User: The target is a YbjN domain-containing protein from Cytophagia.

Target sequence: MIRALLTFTFIVCTFAAQSQEDVTKKLQNRYLGFLIRESYDPEIDDDGDVEFTYNYETYYITIDANEENFFRIARLESLPLTEKGEIDRAIRICHDITKEKKVAKIYWRNDVIWTSTELLFADADGFEGIFDRAMELTEQAYDEFEEKWNEDN

Starting minibinder: LEKVRRIIANALAEMRQALEAARGGDGAAIRKARRKIITILMKAARKIRNVLFPEESKEERRRLKRRR

Modelled complex:
Amino acid sequence: MIRALLTFTFIVCTFAAQSQEDVTKKLQNRYLGFLIRESYDPEIDDDGDVEFTYNYETYYITIDANEENFFRIARLESLPLTEKGEIDRAIRICHDITKEKKVAKIYWRNDVIWTSTELLFADADGFEGIFDRAMELTEQAYDEFEEKWNEDN
Amino acid sequence: LEKVRRIIANALAEMRQALEAARGGDGAAIRKARRKIITILMKAARKIRNVLFPEESKEERRRLKRRR
């Protein structure tokens, strides 16, 4: 009885892992196909996300096999801070930007500024119609952070 | 390189716009334009580094994702 349960559990876990891999590849191919057609020269990074270049900066589309209708364009920039006053200032600037944006967000965590536009679609292919706008909103949010960060001399 | 020339041309255009917006302004307007120009130059330098050293830039971004 115990061996039969362990064998069944192993088979179920193996099938679930294979199904997750199939969804991951489906999502990757969807975004790669679009980005190649649009001449963004994309590739898959170490995390399995789709990496591409826009306006000479690196962007990512997140791959989440558990939520196929989730779309995120993201950008990460290094901002190492150790002083509490500077950390608080970075967080306040991120807050001030995010509160004025409909779909973009920006935050500081672990020495990184994370900037993204995040959407849920009823149809997973819906991202193509709004991709350019989502990318520009992500670029604009980070540009605003950089400008405000440098305002204090 | 053609990409570097485009980055520089775009930066010059942005700086020209920032200076025009400050023309005839007070000291606060001039300080705002100076800070904007610094940001434009830092942004251009980052883009040029990305073009000239793409493998280094890619590795740095991968490290940032791991720290997240």

Reply: All structures and binding outcomes here are computed predictions, not measurements.

User: Is there any binding benefit from lysine in place of the binder's Arg62, with asparagine in place of Arg67?

Reply: No predicted benefit, and no harm. Lys62 forms a salt bridge with target Asp46, which the arginine only grazes. Asn67 loses the bridge to target Asp111 but keeps a backbone hydrogen bond to target Asn110. The starting design remains the parent, the best so far, on which each mutant is built.

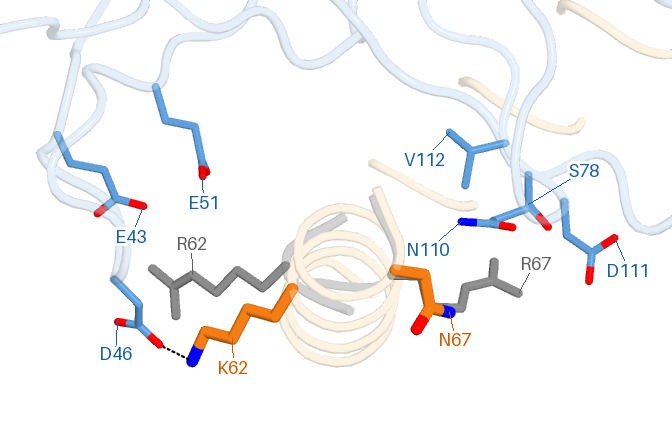
Lys62 and Asn67 near target Asp46, Asn110 and Asp111, with old side chains gray, new ones orange and target residues blue. Throughout, dashed lines are the polar contacts of just the one model drawn; a bond that most other predictions lack is treated as absent in the text.

User: Would the binder bind better or worse with tyrosine in place of Arg46 and histidine in place of Glu60?

Reply: Far worse, by prediction, and the mutant cannot be placed reliably. Arg46, on the second helix, bridges target Glu57 and Glu146, while Glu60 only brushes target Ser78. Losing the positive charge between two carboxylates is the likelier cause, though the mutations come together.

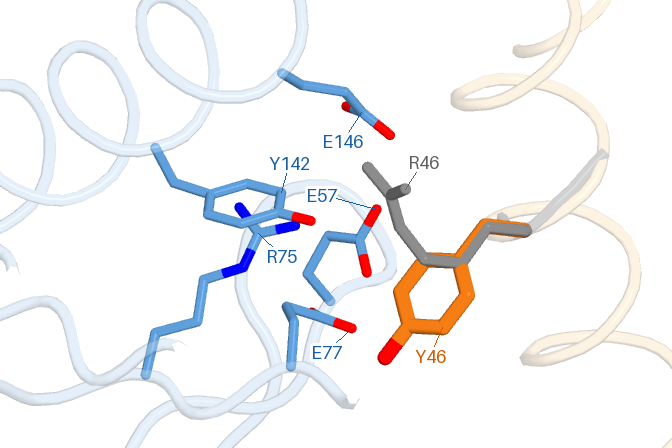
Tyrosine in place of Arg46, overlaid on the parent's pose, with target Glu57, Arg75 and Glu146.

User: With lysine in place of Arg66, does the mutant bind more tightly or more loosely than the parent?

Reply: Neither; it is expected to bind about as well. This third-helix position has no lasting target contact with either residue, and the charge is preserved.

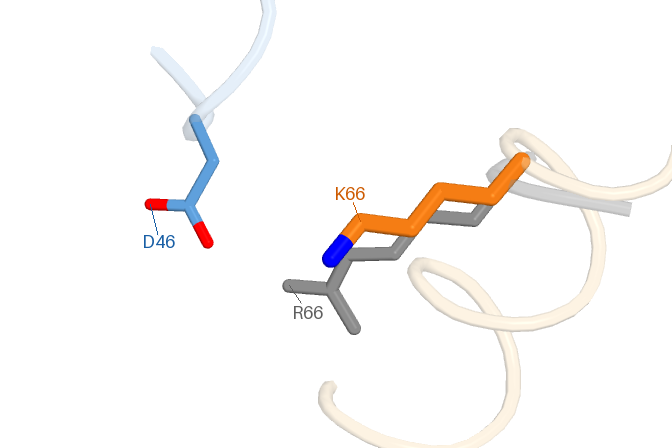
Lysine in place of Arg66, with target Asp46.

User: Which way does affinity shift with tyrosine in place of Lys47 and aspartate in place of Arg67?

Reply: Downward; predicted affinity drops sharply, leaving no dependable bound structure. In the parent, Lys47 lies against target Tyr56 and Glu57, and Arg67 pairs with target Asp111. Aspartate could repel that partner, and both mutations remove positive charge facing an acidic surface, but their effects cannot be separated.

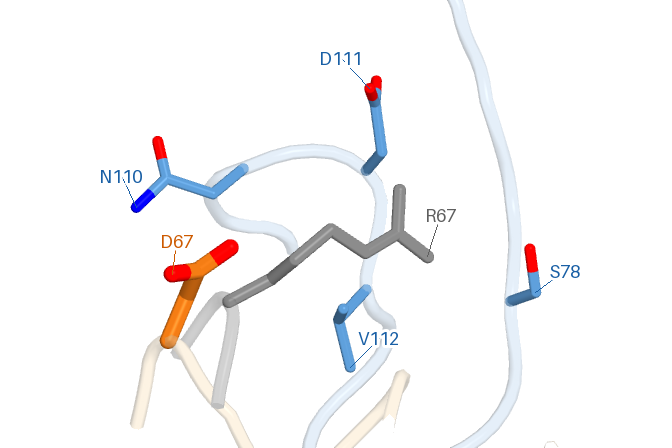
Aspartate in place of Arg67, overlaid on the parent's pose, with target Asn110, Asp111 and Val112.

User: Any benefit from glutamine in place of both Met42 and Arg61?

Reply: Yes, a predicted benefit, and this mutant becomes the parent. Gln42 hydrogen-bonds to target Asn150, which methionine hardly reaches. Gln61 keeps the contact with target Thr58 and adds packing and a hydrogen bond to the backbone of target Leu76. Binder Lys58 and Arg62 also pick up target Glu51. An amide can both donate and accept hydrogen bonds, which seems to suit these sites, though either mutation could carry the gain.

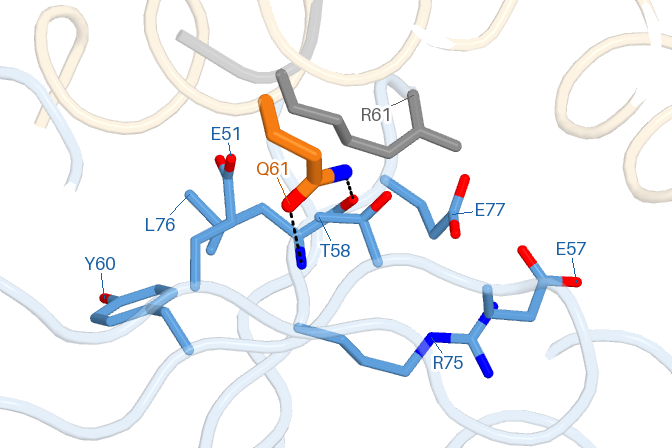
Glutamine in place of Arg61, with target Thr58, Tyr60 and Leu76.

User: Does the mutant bind better or worse with leucine in place of Arg46?

Reply: Much worse in the prediction, with no trustworthy placement on the target. The parent's Arg46 bridges target Glu57, Glu77 and Glu146, despite the like charge of target Arg75 nearby. Leucine offers these acids neither charge nor hydrogen bonds, and this lone mutation points to Arg46 as an anchor.

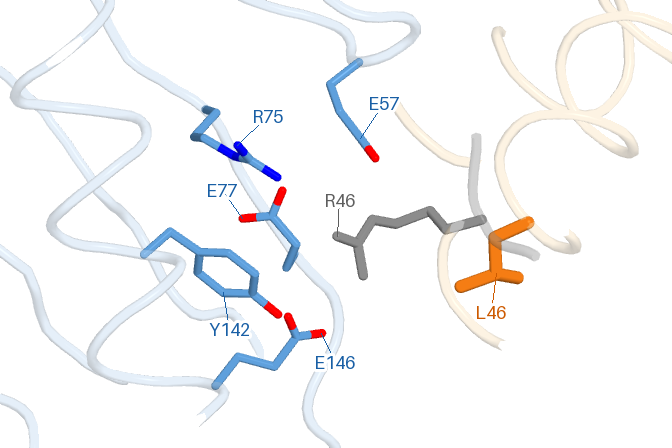
Leucine in place of Arg46, with target Glu57, Glu77 and Glu146.

User: Does tyrosine in place of Lys47, with arginine in place of Leu64, make binding tighter or looser?

Reply: Far looser, as modelled. Tyr47 still rests on target Tyr56 and Glu57. Arg64 keeps leucine's neighbors, including target Leu76 and Val112, and adds a salt bridge to target Glu77. It also bonds to the Leu76 backbone, while binder Gln61 loses its hold there. Displacing Gln61 or removing the charge at 47 may be costly, but the contacts do not clearly explain so large a drop.

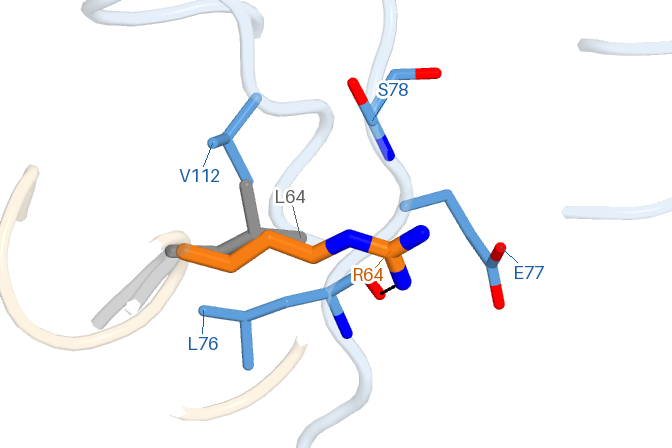
Arginine in place of Leu64, with target Leu76, Glu77, Ser78 and Val112.

User: Predict how affinity moves with serine in place of Lys3 and tyrosine in place of Arg67.

Reply: In neither direction; computed affinity is about unchanged. Ser3, on the first helix, still touches target Tyr56. Tyr67 trades target Asn110 and Asp111 for packing against target Val112, and binder Lys36 gains a bridge to target Glu147, so gains may offset losses.

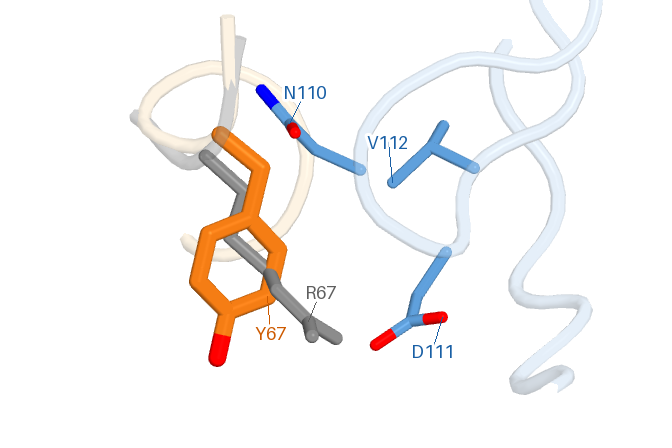
Tyrosine in place of Arg67, with target Asn110, Asp111 and Val112.

User: Does binding gain from valine in place of Lys58 and asparagine in place of Arg66?

Reply: No, the pair is a predicted liability. Lys58, on the third helix, bridges target Glu43 and lies against target Glu51, and the short, uncharged valine holds neither. Arg66 has only a glancing contact with target Asp46 to lose, so position 58 probably matters more.

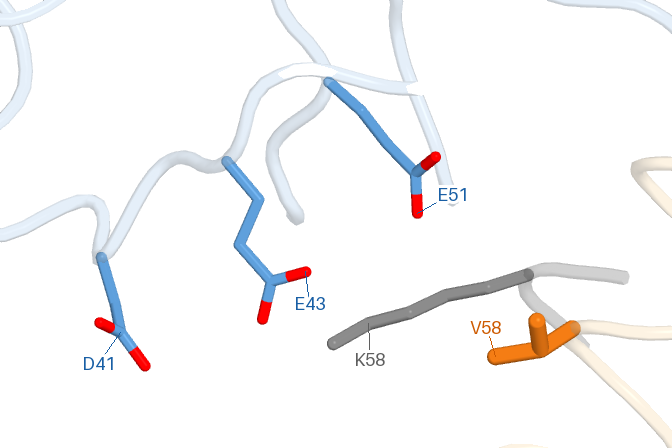
Valine in place of Lys58, with target Asp41, Glu43 and Glu51.

User: With glutamine in place of Arg67, would the mutant bind better or worse?

Reply: Neither, it is predicted to be similar. Gln67 gives up the bridge to target Asp111, but bonds to the backbone of target Asn110 and leans on target Val112. That salt bridge appears dispensable.

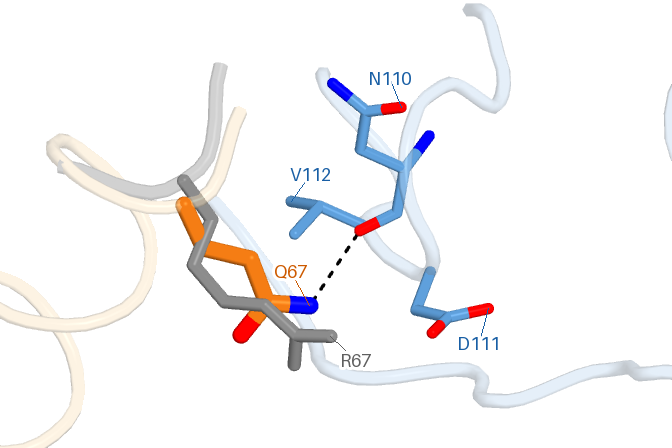
Glutamine in place of Arg67, with target Asn110, Asp111 and Val112.

User: Is binding tighter or looser with tryptophan in place of Lys3 and lysine in place of Ile7?

Reply: Looser, according to the prediction. Both original residues sit against target Tyr56. Trp3 keeps that contact and adds a hydrogen bond, but Lys7 no longer engages the target. Losing isoleucine's nonpolar surface beside the aromatic ring is a plausible cause, although tryptophan's bulk may contribute.

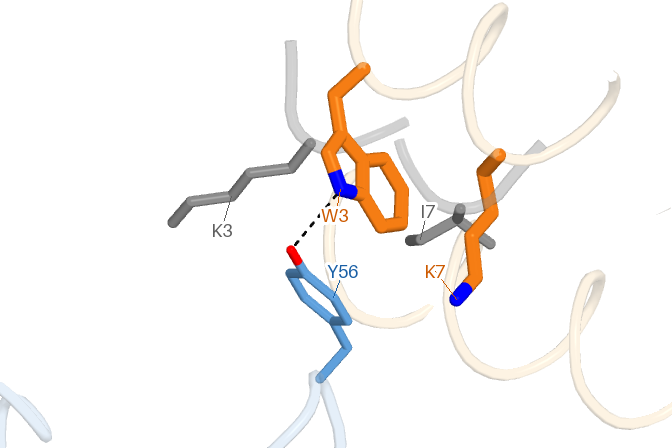
Tryptophan in place of Lys3 and lysine in place of Ile7, with target Tyr56.

User: Where does affinity go with leucine in place of Arg34 and glutamate in place of Arg67?

Reply: It is expected to stay about level. Position 34 makes no stable target contact before or after. Glu67 loses target Asp111 and only skims target Asn110. Since charge reversal is tolerated here, repulsion alone seems a poor explanation for the earlier Tyr47 and Asp67 result.

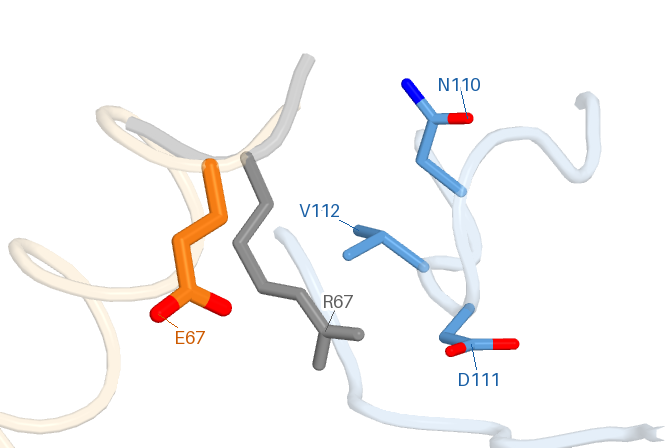
Glutamate in place of Arg67, with target Asn110, Asp111 and Val112.

User: Any binding benefit from glycine in place of Arg35 and lysine in place of Arg62?

Reply: Yes, a computed benefit, making this the new parent. Arg35 rests on target Glu151, whereas Gly35 scarcely meets that helix. Binder Ile38 now reaches target Asn150, and binder Thr39 bonds to the backbone of target Glu146, suggesting that less bulk lets the helices settle together. Position 62 switches its bridging from target Glu43 and Glu51 to Asp46. Lys62 brings no gain in its earlier pairing, which hints at glycine without isolating it.

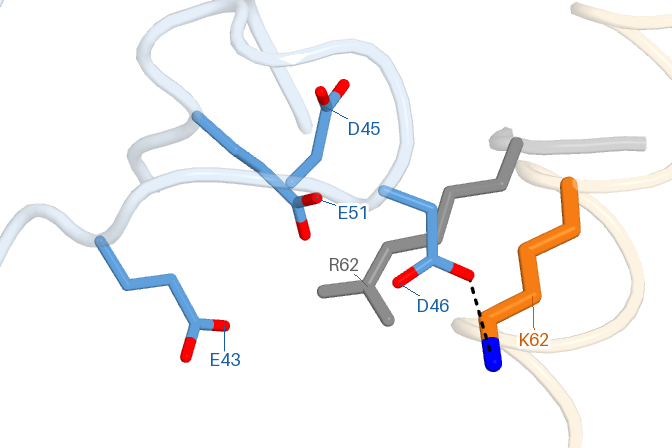
Lysine in place of Arg62, with target Glu43, Asp45, Asp46 and Glu51.

User: Better or worse with lysine in place of Arg46 and tyrosine in place of Arg67?

Reply: Worse, as predicted from the structure. Lys46 still bridges target Glu57 and Glu77 but misses Glu146. Tyr67 loses target Asp111, a change tolerated in an earlier mutant. The likely lesson is that arginine's broad guanidinium group spans the acidic cluster better than lysine's single amine.

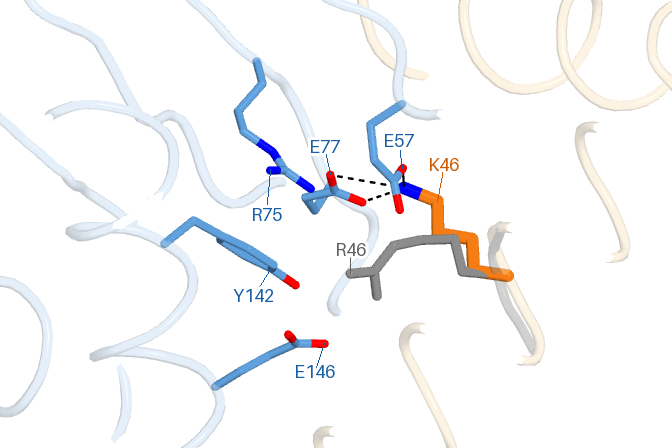
Lysine in place of Arg46, with target Glu57, Glu77 and Glu146.

User: With alanine in place of Ile40, does the mutant hold the target more tightly or more loosely?

Reply: More tightly in the prediction, and it becomes the parent. Neither side chain contacts the target steadily, so the effect is presumably indirect. Along the same helix, binder Arg31, Arg34 and Lys36 gain contacts with target Glu151, Asn153 and Glu147 respectively, while binder Leu64 loses target Val112. Small, helix-favoring alanine may adjust how the second helix sits.

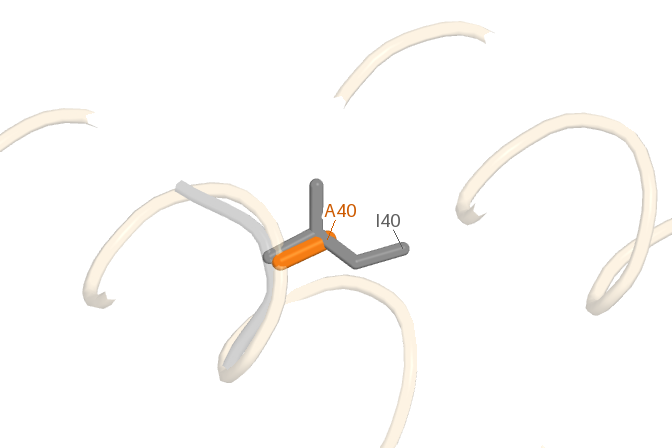
Alanine in place of Ile40, with no target residue near enough to draw.

User: Predict the shift in affinity with arginine in place of Gly35 and histidine in place of Lys62.

Reply: Downward; modelled affinity falls steeply. Arg35 presses on target Asn150 and Glu151, while binder Arg31, Arg34 and Thr39 each lose a contact, consistent with bulk wedging the helices apart. His62 replaces the salt bridge to target Asp46 with a hydrogen bond and packing. Either mutation may contribute.

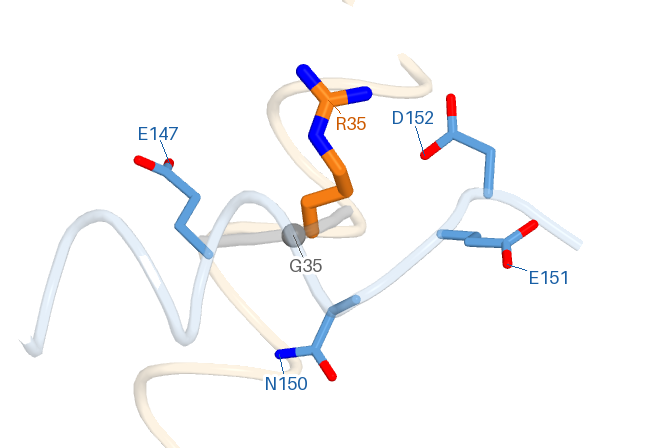
Arginine in place of Gly35, with target Glu147, Asn150 and Glu151.

User: Is there any benefit from glutamate in place of Lys3?

Reply: Neither benefit nor harm is predicted. Glu3 lies against target Tyr56 as lysine does, although binder Gln61 loses its bond to target Leu76. Charge seems unimportant at position 3.

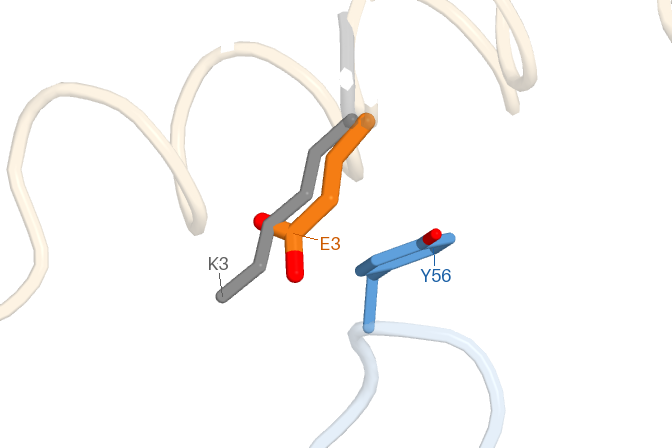
Glutamate in place of Lys3, with target Tyr56.

User: Would binding be better or worse with proline in place of Arg46 and glutamate in place of Lys65?

Reply: Far worse by prediction, with no credible bound arrangement. Proline removes the Arg46 salt bridges and tends to break helices. Lys65 bridges target Asp45, Asp47 and Asp49, where glutamate would probably be repelled. Replacing Arg46 alone can be this damaging, so the cost of Glu65 is unknown.

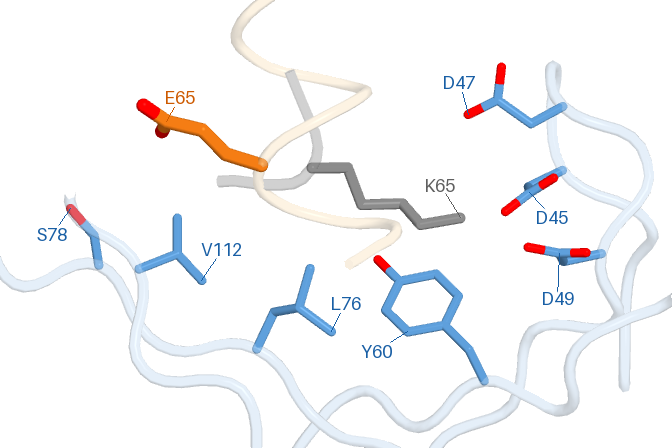
Glutamate in place of Lys65, with target Asp45, Asp47 and Asp49.

User: Which design is best overall?

Reply: The one carrying Gly35, Ala40, Gln42, Gln61 and Lys62. It is predicted to bind far better than the start, with a confidently modelled interface.

Final sequence: LEKVRRIIANALAEMRQALEAARGGDGAAIRKARGKIITALQKAARKIRNVLFPEESKEEQKRLKRRR

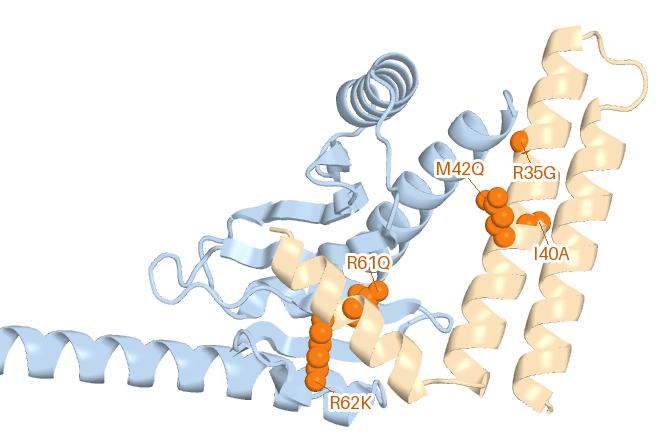
The final complex, with the target pale blue, the binder pale orange and side chains that differ from the start as orange spheres.

User: What does this target want from a binder?

Reply: The predictions favor positive charges placed against its acidic clusters. The clearest is arginine at binder position 46, spanning target Glu57, Glu77 and Glu146; every mutant replacing it fares worse, even with lysine. Binder Lys58, Lys62 and Lys65 meet the acidic stretch from target Glu43 to Asp49, though none is tested alone.

They also favor nonpolar Ile7 against target Tyr56, Leu64 against target Leu76, and glutamines at 42 and 61 to hydrogen-bond with target Asn150 and the Leu76 backbone. Small residues at 35 and 40 appear to help the second helix meet the target's C-terminal end. Binder positions 3, 66 and 67 tolerate some substitution without predicted gain.

Designs that bring bulk back to 35, put positive charge at 7 or 64, or remove it from 47, 58 or 65 are all predicted to bind less well. Those changes are best avoided, bearing in mind that each appears only alongside a second mutation.